# Tuning a minibinder against a kinesin light chain

The starting design was an 86-residue minibinder that laid two helices and their connecting loop against a helical stretch of its target, a kinesin light chain from leotiomyceta (possibly a single domain of it). All structures and binding effects here were computed, and none was measured experimentally.

Target sequence: MANLASTYWNQGRWKEAEDLGVLVMETRKRVLGHEHPDTLLSMANLAVTLKQLGRSYEAVRLLEECVTLRGQVLGIEHPDTTSCSTALLEWQVET

Starting binder: SEKERADEQRKFLLRLILVVIKRPDLNLKHLKVVEILGELFGGYMGGGLPPKSFAEEKLNQVAAILEEIKNPEIDKKFIEFKKLVN

Structure prediction before any mutation:
Amino acid sequence: MANLASTYWNQGRWKEAEDLGVLVMETRKRVLGHEHPDTLLSMANLAVTLKQLGRSYEAVRLLEECVTLRGQVLGIEHPDTTSCSTALLEWQVET
Amino acid sequence: SEKERADEQRKFLLRLILVVIKRPDLNLKHLKVVEILGELFGGYMGGGLPPKSFAEEKLNQVAAILEEIKNPEIDKKFIEFKKLVN
């Protein structure tokens, strides 16, 4: 009961968390701009949500965009950029 | 039931956020409202109602910003949401 019911609850909540993540990211894009650090944080957070939902291809695509933009804005060796690129590499190997 | 109330409130909250982001005049005040409502939404992730004091704090923060925005459609939906929470 607990494990299976918890799985259904978590999956339902993760779909709504994805919906919220999209809304927040799109709002930040419009108000702050596509390359703003807070916008890029929203992209990374949404990618993690997609990964947890089992939508690895979509998660990889979004994280690739985040790595590219962080690299352009902060530099390829910046800690935020390297943490994203490390996760991206791990996810690509898993797929 | 409490679960049904939580489900209704959570779904309404997403719809309220959507009303805010649909504004063609979207600005930093709207962004702040969306962020605070997102924090409140996090309180529903356990499957139940968020703590009452947490919900009231977030609603009061949103109300203050909405007094500056003064959008009738947002205000109407916000009032409807507050009724569900109570």

On the binder's first helix, K3 touched target W9, R10 formed a salt bridge with target E16, and L14, I17 and I21 ran along target E16, L20, L23 and T27. The loop passed over target R30 and V31. The second helix ran back, with L28 and L31 near target V31, E35 paired with target R28, F41 against target E16 and L20, and M45 on target R13.

## 1. L26P

Proline in place of loop residue L26 made the candidate less likely to bind, by the model. The leucine had rested on target R30 and V31, whereas proline held no lasting contact. Binder I21 also lost its backbone hydrogen bond to target R30, and E35 its salt bridge, suggesting that the rigid ring disturbed more than the loop.

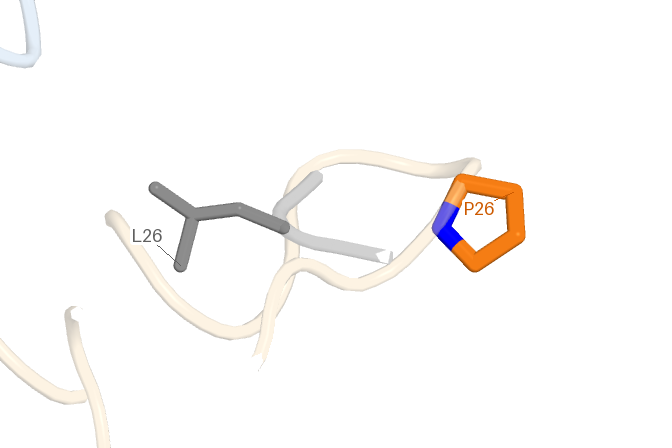
L26P, with the old binder laid onto the new pose, the old side chain gray and the new one orange; target residues, blue in close-ups, are too distant to appear here. Each close-up shows one of several predicted models, with close polar atoms joined by dashes; only those that persist from model to model count as bonds in the text.

## 2. G38A

The modelled interface improved with G38A, in the second helix. Glycine had only grazed target L20, while alanine settled against it, although binder L14 lost contact with target E16. The added methyl group probably filled a small hydrophobic gap and may have steadied the helix. This became the best design so far.

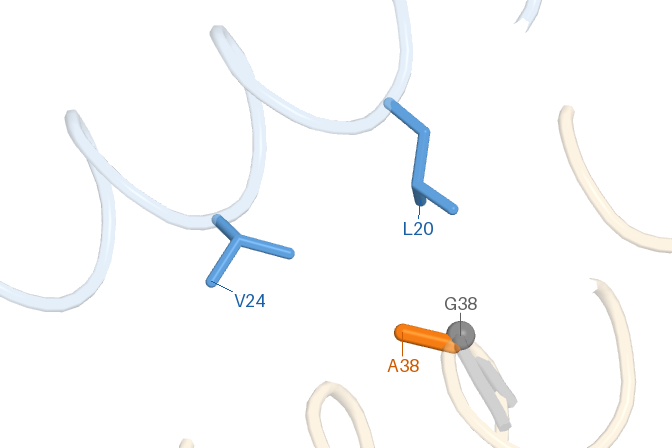
G38A beside target L20 and V24.

## 3. L28K

L28K, early in the second helix, was predicted to be harmless but offered no gain and was not kept. Lysine leaned on target V31 as leucine had, presumably because its long hydrocarbon stem can supply a similar surface.

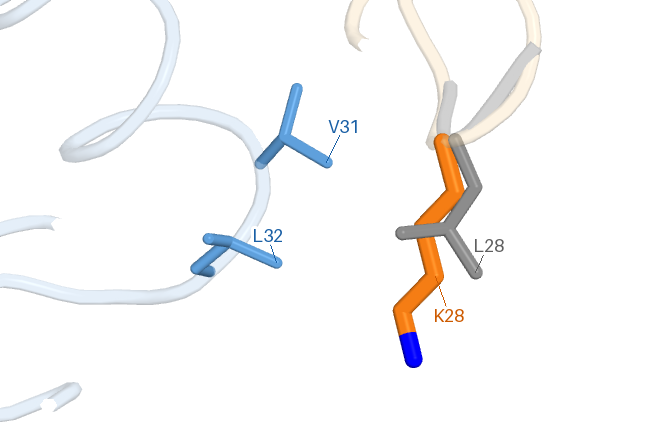
L28K with target V31 and L32.

## 4. L31S

Replacing L31 with serine made binding far less likely, by the model. From the second helix, leucine had nestled among target T27, R28, V31 and L32. With serine, the binder could not be placed reliably. A short polar side chain probably left too much of that patch uncovered.

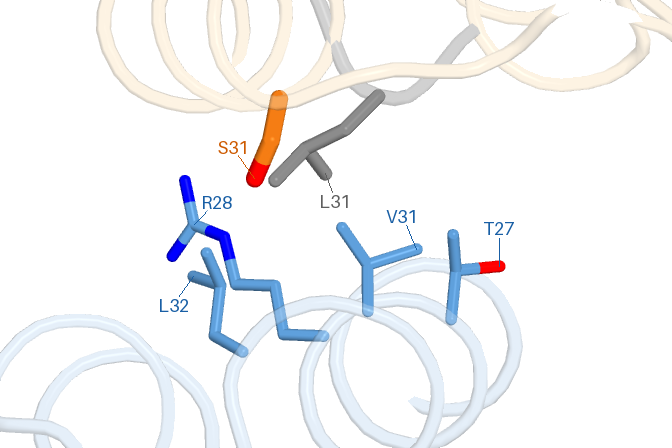
L31S with target T27, R28, V31 and L32.

## 5. L28E

With glutamate at position 28, the modelled interface deteriorated. The side chain met target L32 instead of V31. Amid gains and losses along the first helix, binder L18 left target L23 and I21 lost its hydrogen bond to target R30. Glutamate's stem is shorter than lysine's and may cover the valine less well.

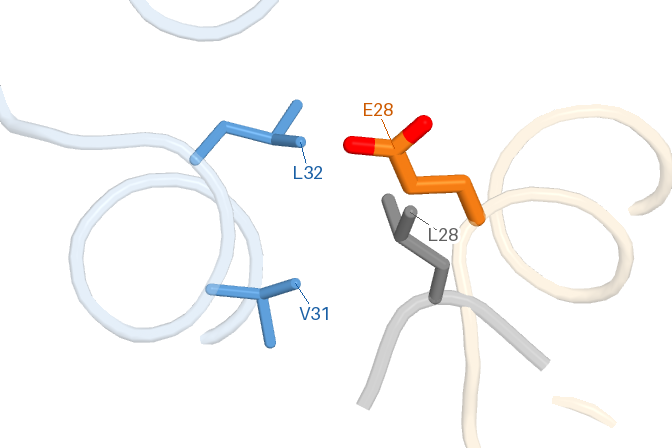
L28E near target V31 and L32.

## 6. L26Q

The loop replacement L26Q was predicted to be very harmful. In the best design so far, leucine lay across target T27, R30 and V31, but the glutamine candidate had no dependable binding position. Together with the proline result, this suggests that the loop relied on a hydrophobic side chain reaching the target.

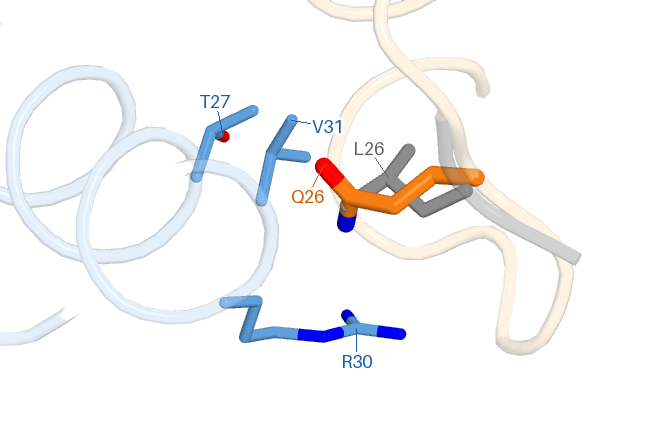
L26Q laid onto the earlier design's pose, with target T27, R30 and V31.

## 7. R23Q

Exchanging loop residue R23 for glutamine left predicted binding about the same. Arginine had made a backbone hydrogen bond to target R30, and glutamine kept no consistent contact, so that bond appeared dispensable. The replacement was not carried forward.

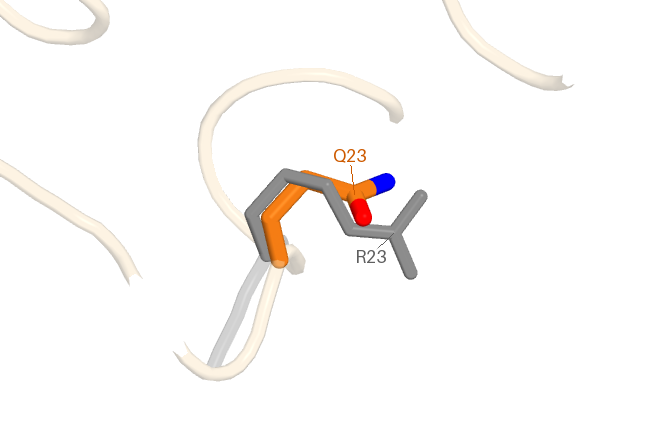
R23Q, with no target residue near enough to draw.

## 8. G47N

G47N, in the loop after the second helix, made little difference to the modelled interface. Glycine had just brushed target W9, and asparagine found no regular partner. The hydrogen bond from binder R23 to target R30 disappeared again without evident cost. Glycine stayed.

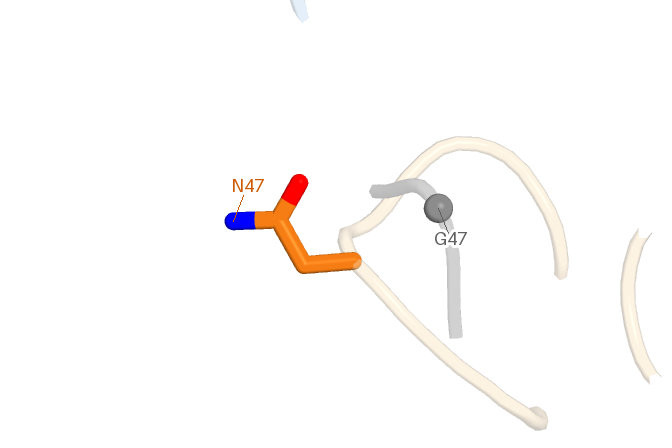
G47N, with the old binder laid onto the new pose and no target residue within drawing range.

## 9. E35W

The model rated the E35W candidate less likely to bind. Tryptophan reached from the second helix to target V24, R28 and L41, but gave up glutamate's salt bridge to that arginine. First-helix contacts also rearranged as they had with L28E. The added bulk apparently could not make up for the lost charge pair and those shifts.

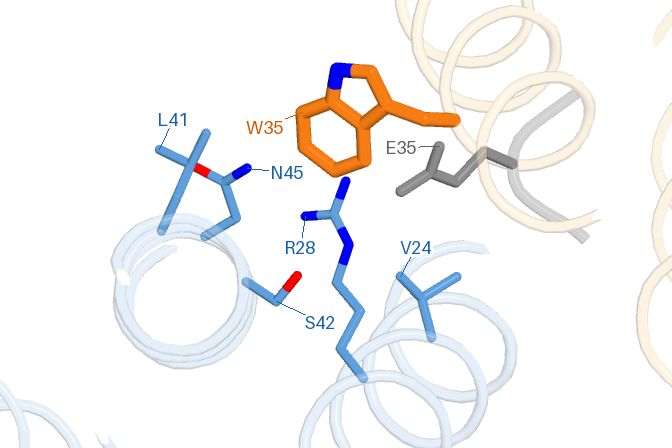
E35W among target V24, R28, L41, S42 and N45.

## 10. V34Y

The modelled interface deteriorated sharply when tyrosine replaced V34 in the second helix. Valine had made only glancing contact with target V24 and T27, and the new candidate yielded no trustworthy arrangement of the complex. There was probably too little room between the helices for an aromatic ring.

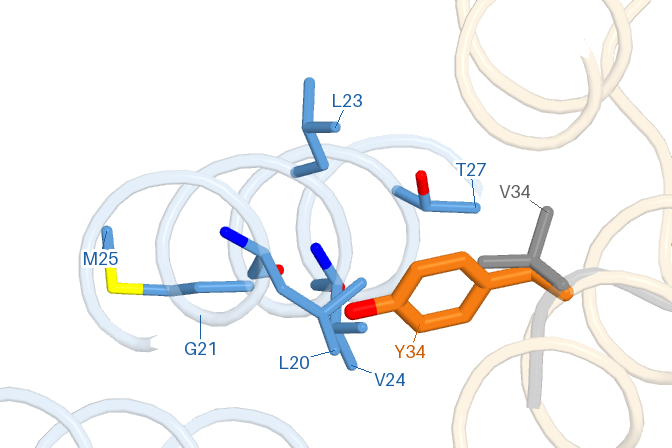
V34Y laid onto the earlier design's pose, with target L20, G21, L23, V24, M25 and T27.

## 11. L28V

Shortening L28 to valine was predicted to be harmful. Contact with target V31 survived, but the binder shifted, losing the backbone hydrogen bond from R23 to target R30 and gaining one from M45 to target R13. Since lysine was tolerated and glutamate was not, nonpolar reach may be what mattered here.

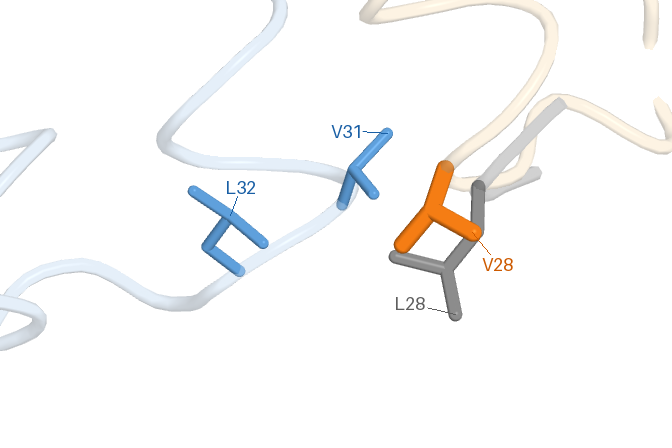
L28V alongside target V31 and L32.

## 12. I21A

I21A, at the end of the first helix, made the candidate more likely to bind, by the model. Isoleucine had touched target L23 and made a backbone hydrogen bond to target R30, while alanine merely skimmed those residues and target T27.

The gains appeared elsewhere: binder I17 met target L20, V34 met target V24, and M45 formed a backbone hydrogen bond to target R13. Removing bulk may have let both helices seat better. With A38 retained, this became the best design so far.

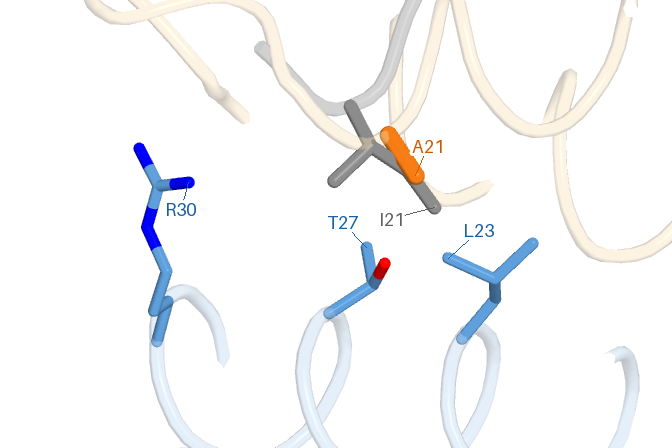
I21A facing target L23, T27 and R30.

## 13. L18A

Replacing L18 with alanine, one turn earlier in that helix, improved the modelled interface. Alanine still touched target L23. Binder A21 now rested on that leucine too, and L14 reached target D19, though L26 lost target V31. The target's leucine may fit more easily against small side chains. L18A joined the best design so far.

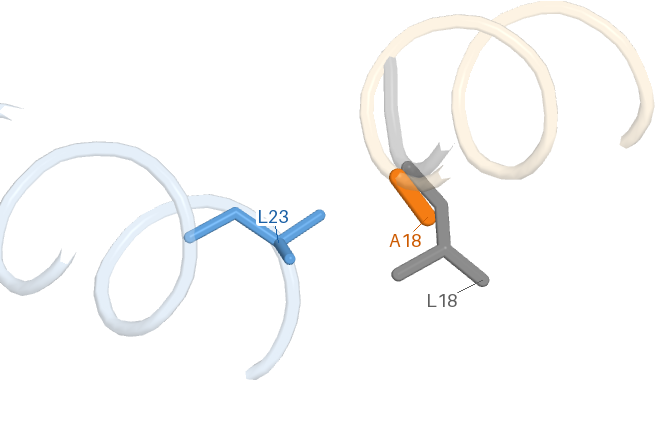
L18A next to target L23.

## 14. L14Y

With L14Y in the first helix, the candidate was about as likely to bind, by the model, and was set aside. Leucine had contacted target E16, D19 and L20, whereas tyrosine contacted target D19 and L23. Binder L26 regained target V31, while A18, V34 and M45 lost interactions. The ring seemed to offer a different but comparable fit.

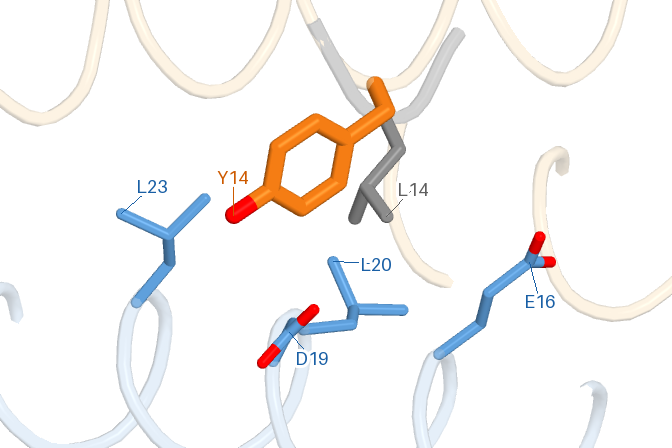
L14Y with target E16, D19, L20 and L23.

## 15. L14D

Aspartate at position 14 was predicted to do severe harm, and the model could not settle on where the binder sat. The replacement removed hydrophobic cover from target L20 and put a negative charge where leucine had met target E16 and D19. Both lost packing and repulsion are plausible causes.

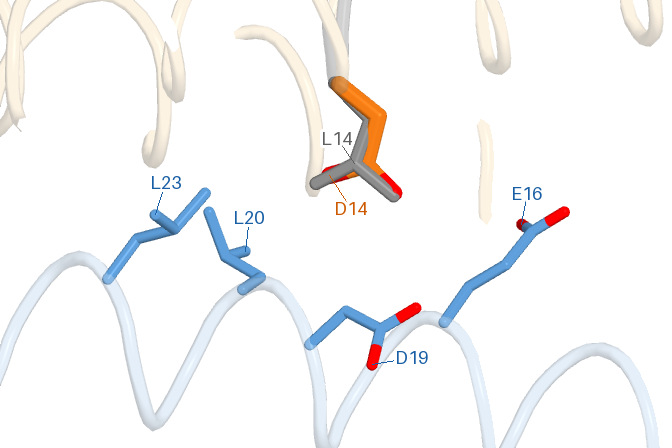
L14D laid onto the earlier design's pose, with target E16, D19, L20 and L23.

## 16. G42Q

The modelled interface was essentially unchanged by G42Q. Neither residue at this second-helix position engaged the target consistently, so the longer side chain probably had little to add or obstruct. The best design so far kept its glycine.

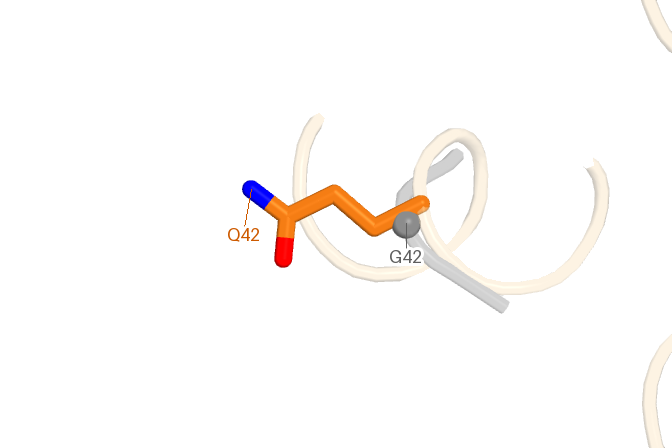
G42Q, with no target residue close enough to show.

## 17. L31E

L31E was predicted to be harmless, though no improvement, and was not adopted. Glutamate preserved leucine's contacts with target T27, R28, V31 and L32 and added a salt bridge to that arginine. Unlike serine, tried in an earlier design, it was apparently long enough to cover the patch, and the charge pair may have offset its greater polarity.

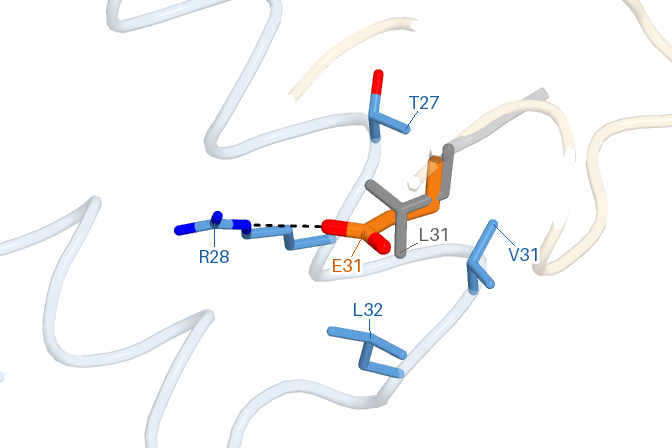
L31E among target T27, R28, V31 and L32.

## 18. A18W

Putting tryptophan in place of A18 left the modelled likelihood of binding about level, so alanine remained. Both side chains touched target L23. Small size alone therefore cannot explain alanine's earlier advantage over leucine, and the contacts do not reveal why tryptophan did as well.

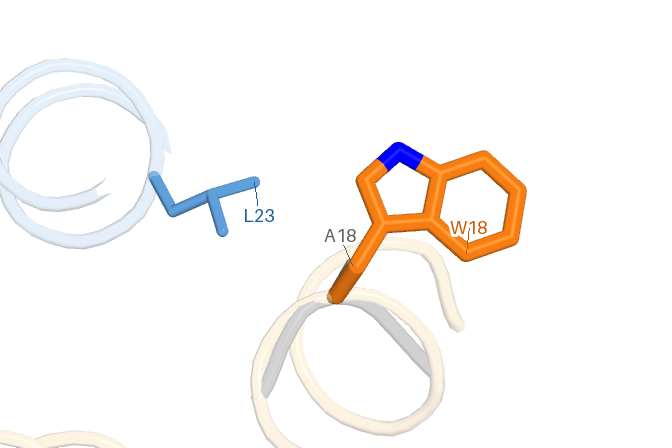
A18W beside target L23.

## The final design and what the target wants

The best design overall combined G38A, I21A and L18A. By the model, it was far more likely to bind than the start, and its interface was predicted with confidence.

Final binder: SEKERADEQRKFLLRLIAVVAKRPDLNLKHLKVVEILAELFGGYMGGGLPPKSFAEEKLNQVAAILEEIKNPEIDKKFIEFKKLVN

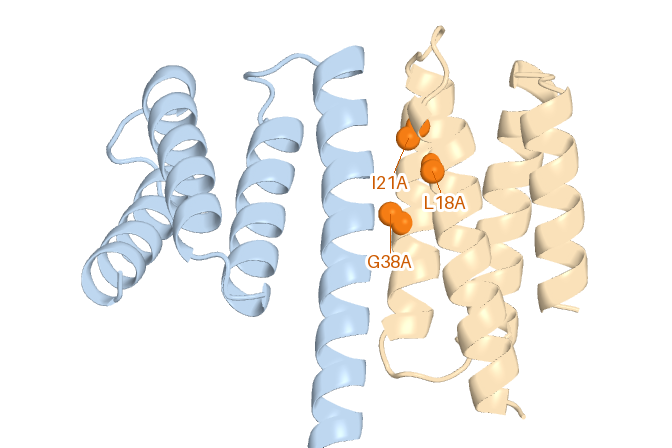
The whole final complex, with the target pale blue, the binder pale orange and the side chains changed by L18A, I21A and G38A as orange spheres.

The predictions favor a binder that covers the target's hydrophobic strip of L20, L23, V24, V31 and L32. Substantial side chains at binder positions 14, 26, 28 and 31 carried much of the interface: leucine or tyrosine at 14, leucine at 26, leucine or lysine at 28, and leucine or glutamate at 31. Binder I17, F41 and M45 added packing but were never varied.

Where the helices approach closely, the predictions favor compact residues, with alanine at binder positions 21 and 38 and valine at 34. Position 18 accepted alanine or tryptophan. Charge pairs completed the interface, linking binder E35 to target R28 and the unvaried binder R10 to target E16. The replacements tried at 23, 42 and 47 mattered little.

The choices to avoid in the binder, by the model, are aspartate at 14 beside the target's acidic residues, proline or glutamine at 26, valine or glutamate at 28, serine at 31, and a bulky aromatic ring at 34 or 35.